The target was the transcription regulator PadR N-terminal domain-containing protein from Bacillota.

Target sequence: MKEQITRRIFNGLIYVHILHHGNIGEFYGSWMIEELKEHGYNISPGTLYPLLKSMVEENLIEKEDRNVNGKIRKYYKTTQKGNKLLFELKNNLKELFNDIELQ

Starting nanobody, numbered sequentially along the chain: EVQLVESGGGLVQPGGSLTLSCAASGSTSRINNMAWYRQAPGKKRELVAGITAQGDAFYMDSVKGRFTISRDNAKNSVYLQMNSLRAEDTAVYYCTAEVLGRGRLSLEDYWGQGTLVTVSS

In silico complex, binder last:
């Protein structure tokens, strides 16, 4: 039970990180794996890429294939729908932190 | 480090219009997303509209079609044009700015002092 709750919270926070980095710029999958790892989110490609695919299908992020040195790389950017969700999620997190006496 | 000053609030009749302005000063080079929030008496504050650094705007359903957010990055300012005002739009309106620390996710925005909008006949 305890590990399941912790995992669900971490997985939920991964969405916020994805939307944020797509808001401030664009990113590709392997970059996001390393970025999340630096923040303590150990996510595999087998978990991240289906998540990115589902977020594209929900129009929260959009992707663009680019040719980088002869290889196709998928870049992601947060849509207007995704940015609306990002702002709402960040507001909810701020309210939670205020309620549990975080500054 | 960043200071936000709102202006343009006041008393207006239902169906009327107001333009709110918000100017940022201080260390403004890393300002990213900006937004307007409002808080009616006895209610939690709520997001009204937001705008990205690239100028992409979005609105909560309660104000869509009536309010327009815009920004002038050269003046570090954000604006809220409020049309077709209703009694339920009565609130203190707050301007916010997100300031990036090397692209990190931040939950601590800068907030203005607020400007009161009263919609009453």
């Amino acid at each position: 039970m305890k590990e399941q709750i912790t995992r669900r919270i971490f997985n939920g926070l991964i969405y916020v990180h994805i939307l944020h980095h797509g808001n401030i710029g664009e990113f590709y999958g392997s970059w996001m794996i390393e970025e999340l790892k630096e923040h303590g989110y150990n996510i595999s490609p087998g978990t991240l890429y289906p998540l990115l695919k589902s977020m594209v299908e929900e129009n929260l992020i959009e992707k663009e294939d680019r040719n980088v040195n002869g290889k196709i790389r998928k870049y992601y950017k947060t849509t207007q729908k995704g940015n609306k969700l990002l702002f709402e999620l960040k507001n909810n997190l701020k309210e939670l932190f205020n309620d549990i006496e975080l500054q | 480090e960043v200071q936000l000053v709102e202006s343009g609030g006041g008393l207006v009749q239902p169906g009327g219009s107001l333009t709110l302005s918000c100017a940022a000063s201080g260390s403004t080079s890393r300002i990213n997303n900006m937004a307007w929030y409002r808080q009616a008496p006895g209610k939690k504050r709520e997001l009204v509209a937001g705008i990205t650094a690239q100028g992409d705007a979005f609105y909560m359903d309660s104000v869509k079609g009536r309010f327009t957010i815009s920004r002038d990055n050269a003046k570090n300012s954000v604006y809220l044009q409020m049309n077709s005002l209703r009694a339920e739009d009565t609130a203190v309106y707050y301007c916010t700015a997100e300031v990036l620390g090397r692209g990190r996710l931040s939950l601590e925005d800068y907030w203005g002092q607020g400007t009161l909008v009263t919609v009453s006949s």

All structures and outcomes here were computed, and none came from a binding measurement.

## Step 1: positions 98 and 100

Two CDR3 mutations, E to Q at position 98 and L to M at position 100, were predicted to impair binding severely. In the starting nanobody, E98 formed a salt bridge with target K90, and L100 lay against target I24. The mutant could not be placed reliably on the target. Losing the negative charge was a plausible cause, but neither mutation was tested alone.

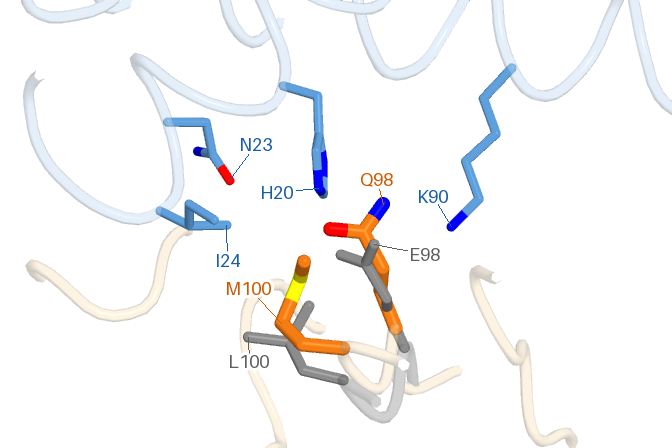
E to Q at position 98 and L to M at position 100, with old side chains gray, new ones orange, and target H20, N23, I24 and K90 blue. Throughout, dashed lines are the polar contacts of just the one model drawn; some don't hold up in repeat predictions, and the text doesn't count them.

## Step 2: position 52

T to H at position 52, in CDR2, came out far behind the starting baseline in the prediction. The threonine had rested against target N83. With histidine, no dependable binding geometry emerged, leaving no new contacts to explain the loss.

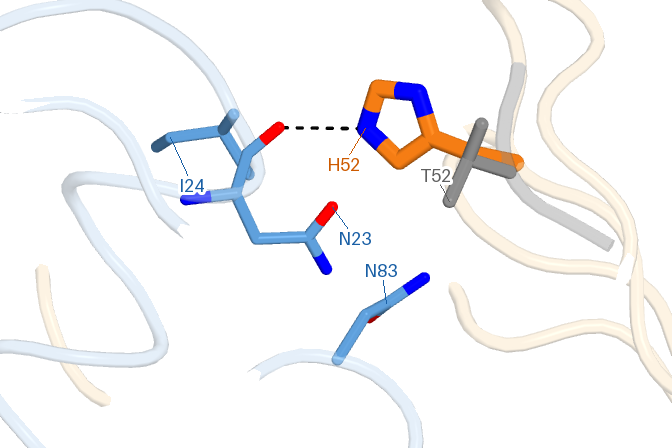
T to H at position 52, with target N23, I24 and N83.

## Step 3: positions 59 and 105

Y to M at position 59 in CDR2, together with L to G at position 105 in CDR3, was predicted to improve binding, and both entered the baseline. Residue 59 only grazed target K84 before and after. Glycine gave up the leucine's packing against target V16, H17, H20 and K90 but kept the backbone hydrogen bond to H20.

Next to it, binder R104 gained packing against target W31 and salt bridges with target E35 and E38. A flexible glycine may have let the loop bring its arginine to this acidic patch, although the step did not separate the two mutations.

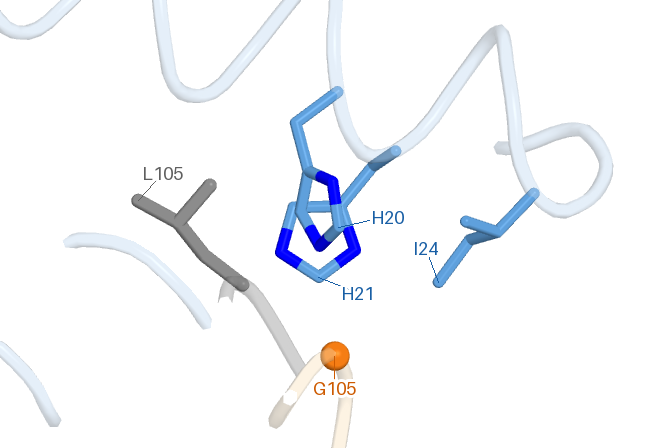
L to G at position 105, with the old binder overlaid on the new pose beside target H20, H21 and I24.

## Step 4: position 56

Predicted binding was essentially unchanged by D to Q at position 56, in CDR2. Both side chains leaned on target Q80, and the longer glutamine also formed a hydrogen bond to target N83. The added bond brought no evident advantage, and D56 stayed.

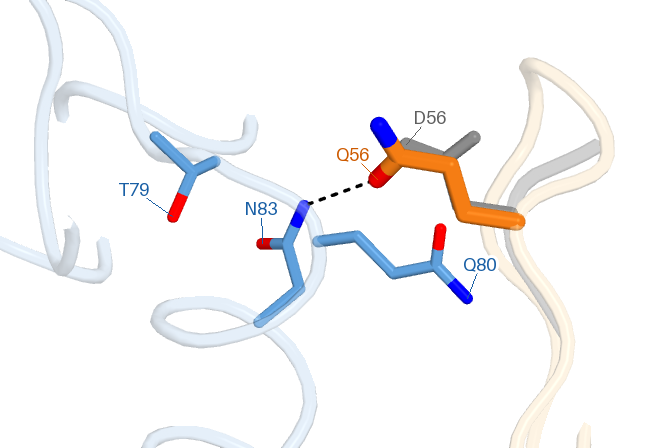
D to Q at position 56, with target T79, Q80 and N83.

## Step 5: position 52

With T to L at position 52, the nanobody was less likely to bind, by the model, and threonine was retained. In this baseline T52 touched target N83 and F87, whereas leucine touched only N83. Elsewhere, binder A35, Y37 and K44 gained packing against target F87, N91 and E95, respectively, while K44 lost its salt bridge with target D99. The interface appeared to shift, and the new packing may not have repaid those losses.

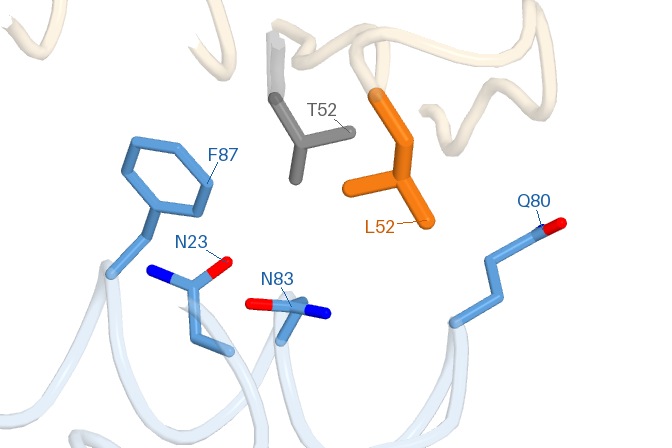
T to L at position 52, with target N23, Q80, N83 and F87.

## Step 6: positions 34 and 107

M to W at position 34 in CDR1 and L to Y at position 107 in CDR3 together came out about level in the prediction, and neither was kept. Residue 34 scarcely reached target F87 in either form. Tyrosine preserved the leucine's contact with target H20 and extended to target K90, while binder A35 settled against F87. The extra contact that came with these larger aromatics gave no net benefit.

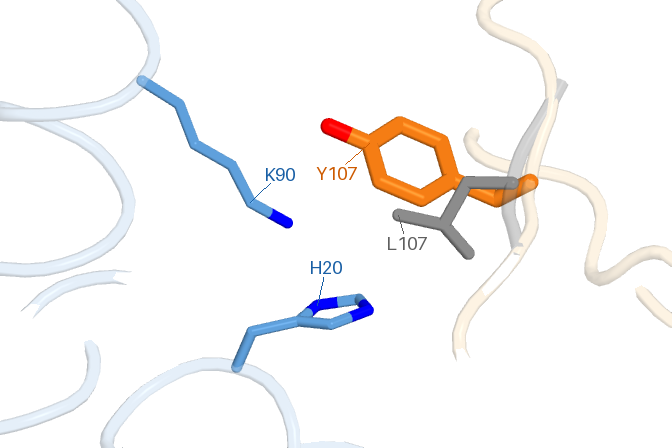
L to Y at position 107, with target H20 and K90.

## Step 7: positions 50 and 109

Combining G to V at position 50 in CDR2 with D to I at position 109 in CDR3 made binding far less likely, by the model. G50 had been just within reach of target F87, and D109 had formed a salt bridge with target K94. The mutant gave no trustworthy complex and was dropped. Crowding near F87, loss of the charge pair, or both could have been responsible.

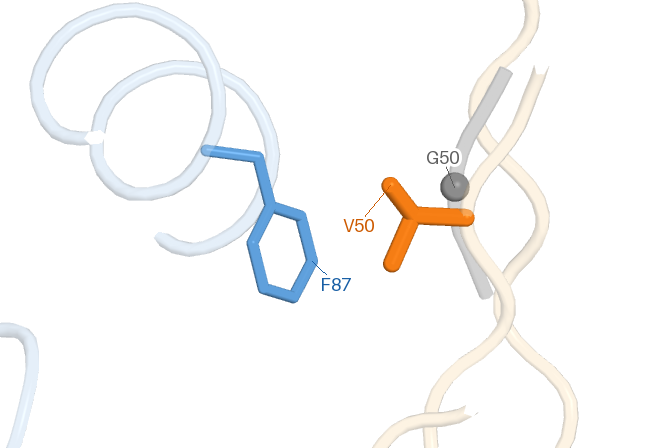
G to V at position 50, with target F87.

## Step 8: position 33

N to Y at position 33, in CDR1, fell far behind the baseline in the prediction. The asparagine had both hydrogen-bonded to target N23 and lain against target F87, and the tyrosine variant found no convincing placement. A bulky ring probably could not fill both roles in the space of a small amide, and N33 remained.

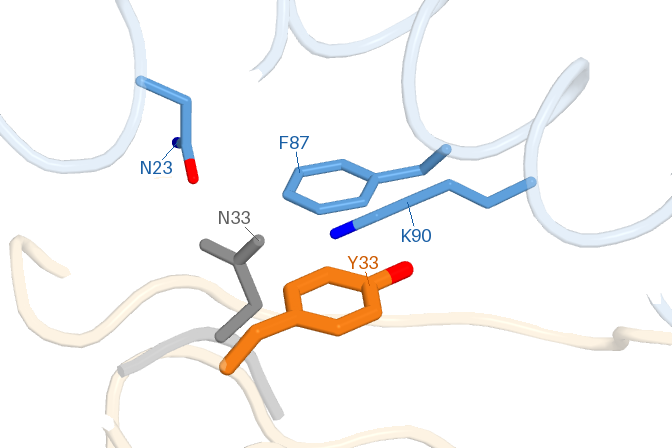
N to Y at position 33, with target N23, F87 and K90.

## Step 9: position 107

L to V at position 107, in CDR3, came out ahead in the prediction and joined the baseline. Valine sat against target H20 just as leucine had, so the contacts did not explain the gain. The shorter, branched side chain may simply have suited the loop's shape.

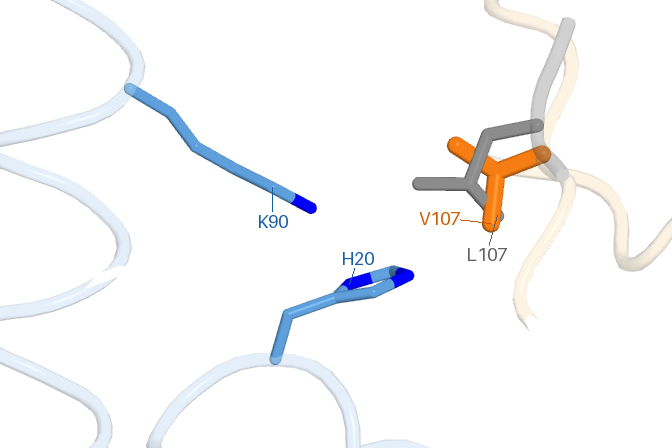
L to V at position 107, with target H20 and K90.

## Step 10: position 31

I to L at position 31, in CDR1, made no appreciable difference to predicted binding. Neither residue held a lasting contact with the target, consistent with a neutral exchange of similar hydrophobic side chains. The baseline kept I31.

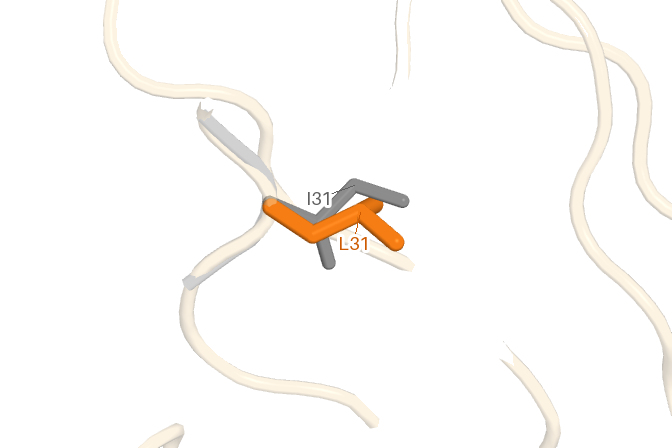
I to L at position 31, with no target residue near enough to be drawn.

## Step 11: position 32

The CDR1 mutation N to M at position 32 was predicted to impair binding and was not carried forward. Asparagine's hydrogen bond to target N23 gave way to methionine packing against target I24. This suggested that the polar bond was worth more here than a hydrophobic contact one residue along the helix.

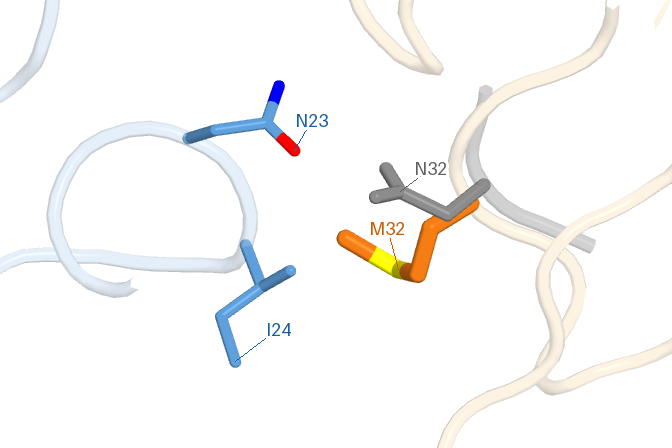
N to M at position 32, with target N23 and I24.

## Step 12: position 105

G to I at position 105, in CDR3, came out behind in the prediction, so glycine stayed. Isoleucine contacted target H17, H21 and H39, but the backbone hydrogen bond from position 105 to target H20 disappeared. Binder R104 changed partners too. It gained a bond from its own backbone to H20, a bond to the backbone of H21 and packing against target I24, while losing its salt bridge with target E35.

That salt bridge had also been absent with the original leucine, suggesting that bulk at position 105 kept the arginine from its more favorable placement.

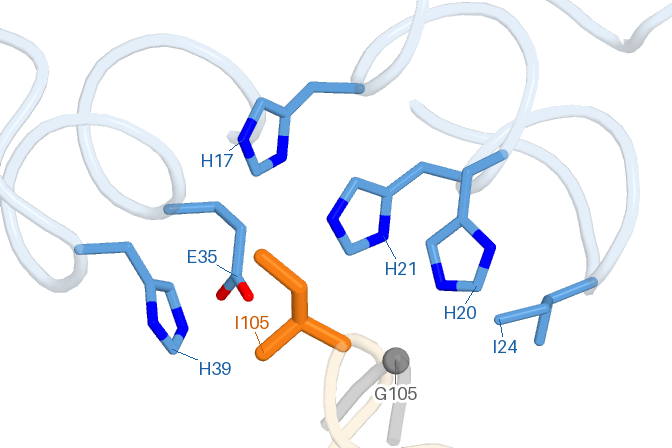
G to I at position 105, with target H17, H20, H21, I24, E35 and H39.

## Step 13: position 52

T to H at position 52, now made on a baseline carrying M59, G105 and V107, was predicted to improve binding and was adopted. In place of threonine's packing against target N83, histidine formed a hydrogen bond to the backbone of target N23. Binder N33 gained a hydrogen bond to N83, binder A35 met target F87, and framework Y37 hydrogen-bonded to target N91.

The same mutation had fared very badly in step 2. The intervening mutations may have seated the nanobody so that the imidazole could reach a backbone partner, a bond that leucine's side chain in step 5 could not offer.

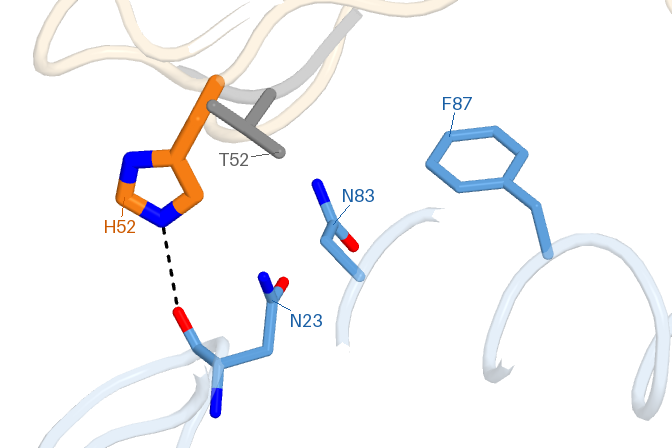
T to H at position 52, with target N23, N83 and F87.

## Step 14: position 57

By the model, A to Y at position 57 in CDR2 left the nanobody less likely to bind, and alanine was kept. Both residues bonded to target Q80 through their backbone. The ring added no contact, and the cause of the decline was not apparent.

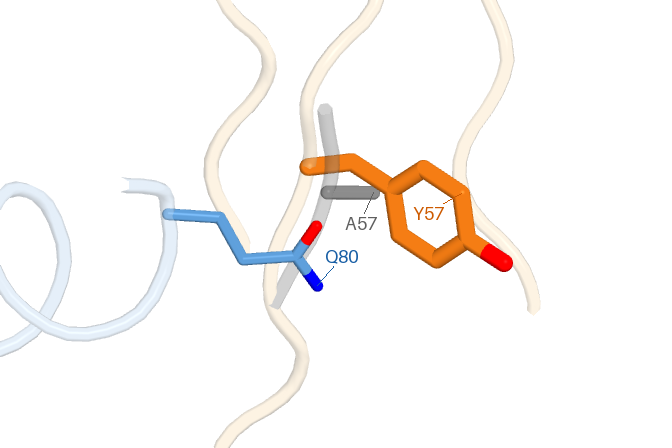
A to Y at position 57, with target Q80.

## Step 15: position 32

A large loss in predicted binding followed N to Y at position 32, in CDR1, so the baseline stood. Tyrosine lay across target N23 and I24 without the hydrogen bond to N23, and binder E98 gained contact with target F87. As with methionine, added packing seemed a poor substitute for the small amide's bond.

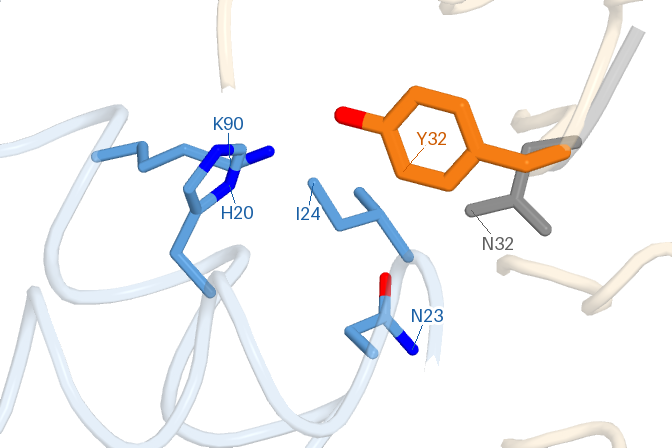
N to Y at position 32, with target H20, N23, I24 and K90.

## Step 16: position 54

Q to N at position 54, in CDR2, finished roughly even with the baseline in the prediction and was not adopted. Glutamine had hydrogen-bonded to target K77, while the shorter asparagine made no persistent contact. That bond therefore appeared to contribute little.

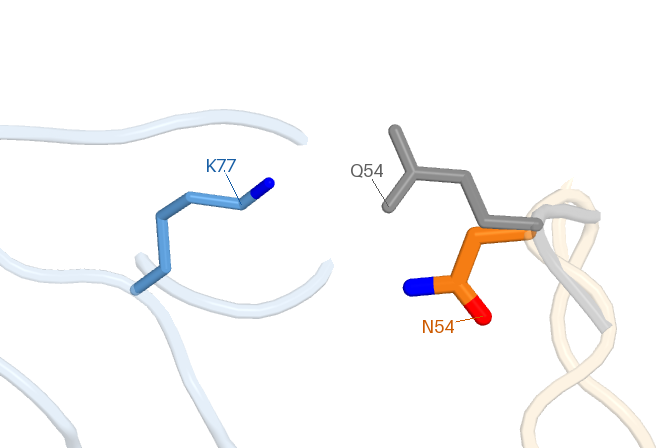
Q to N at position 54, with target K77.

## The resulting design and the target's preferences

The best design was the baseline set in step 13, which came out far ahead of the starting nanobody in the prediction and had a confidently modelled interface. It carried T to H at position 52, Y to M at position 59, L to G at position 105 and L to V at position 107.

Final sequence: EVQLVESGGGLVQPGGSLTLSCAASGSTSRINNMAWYRQAPGKKRELVAGIHAQGDAFMMDSVKGRFTISRDNAKNSVYLQMNSLRAEDTAVYYCTAEVLGRGRGSVEDYWGQGTLVTVSS

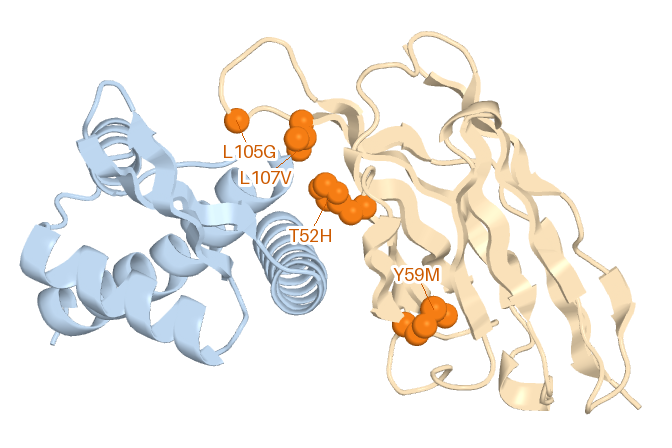
The whole final complex, with the target pale blue, the binder pale orange and side chains that differ from the start as orange spheres.

Around target N23, the predictions favored hydrogen bonding from binder N32, N33 and H52, with histidine helping only once the other retained mutations were present. Target F87 was surrounded by binder N33, A35, L47 and F58. In CDR3, the preference was for glycine at 105 and a compact valine at 107 beside target H20, with R104 reaching target W31 and E35.

Charge pairs joined binder E98 to target K90, binder D61 to target K84 and binder K44 to target E95, while binder Y37 bonded to target N91. None of these binder residues was tested alone, nor was M59. Positions 31, 54 and 56 tolerated modest changes.

The predictions argued against larger replacements for the asparagines at 32 and 33, leucine at 52, tyrosine at 57 and bulky hydrophobic residues at 105. On the weaker evidence of paired mutations, they also favored keeping glycine at 50 and acidic side chains at 98 and 109.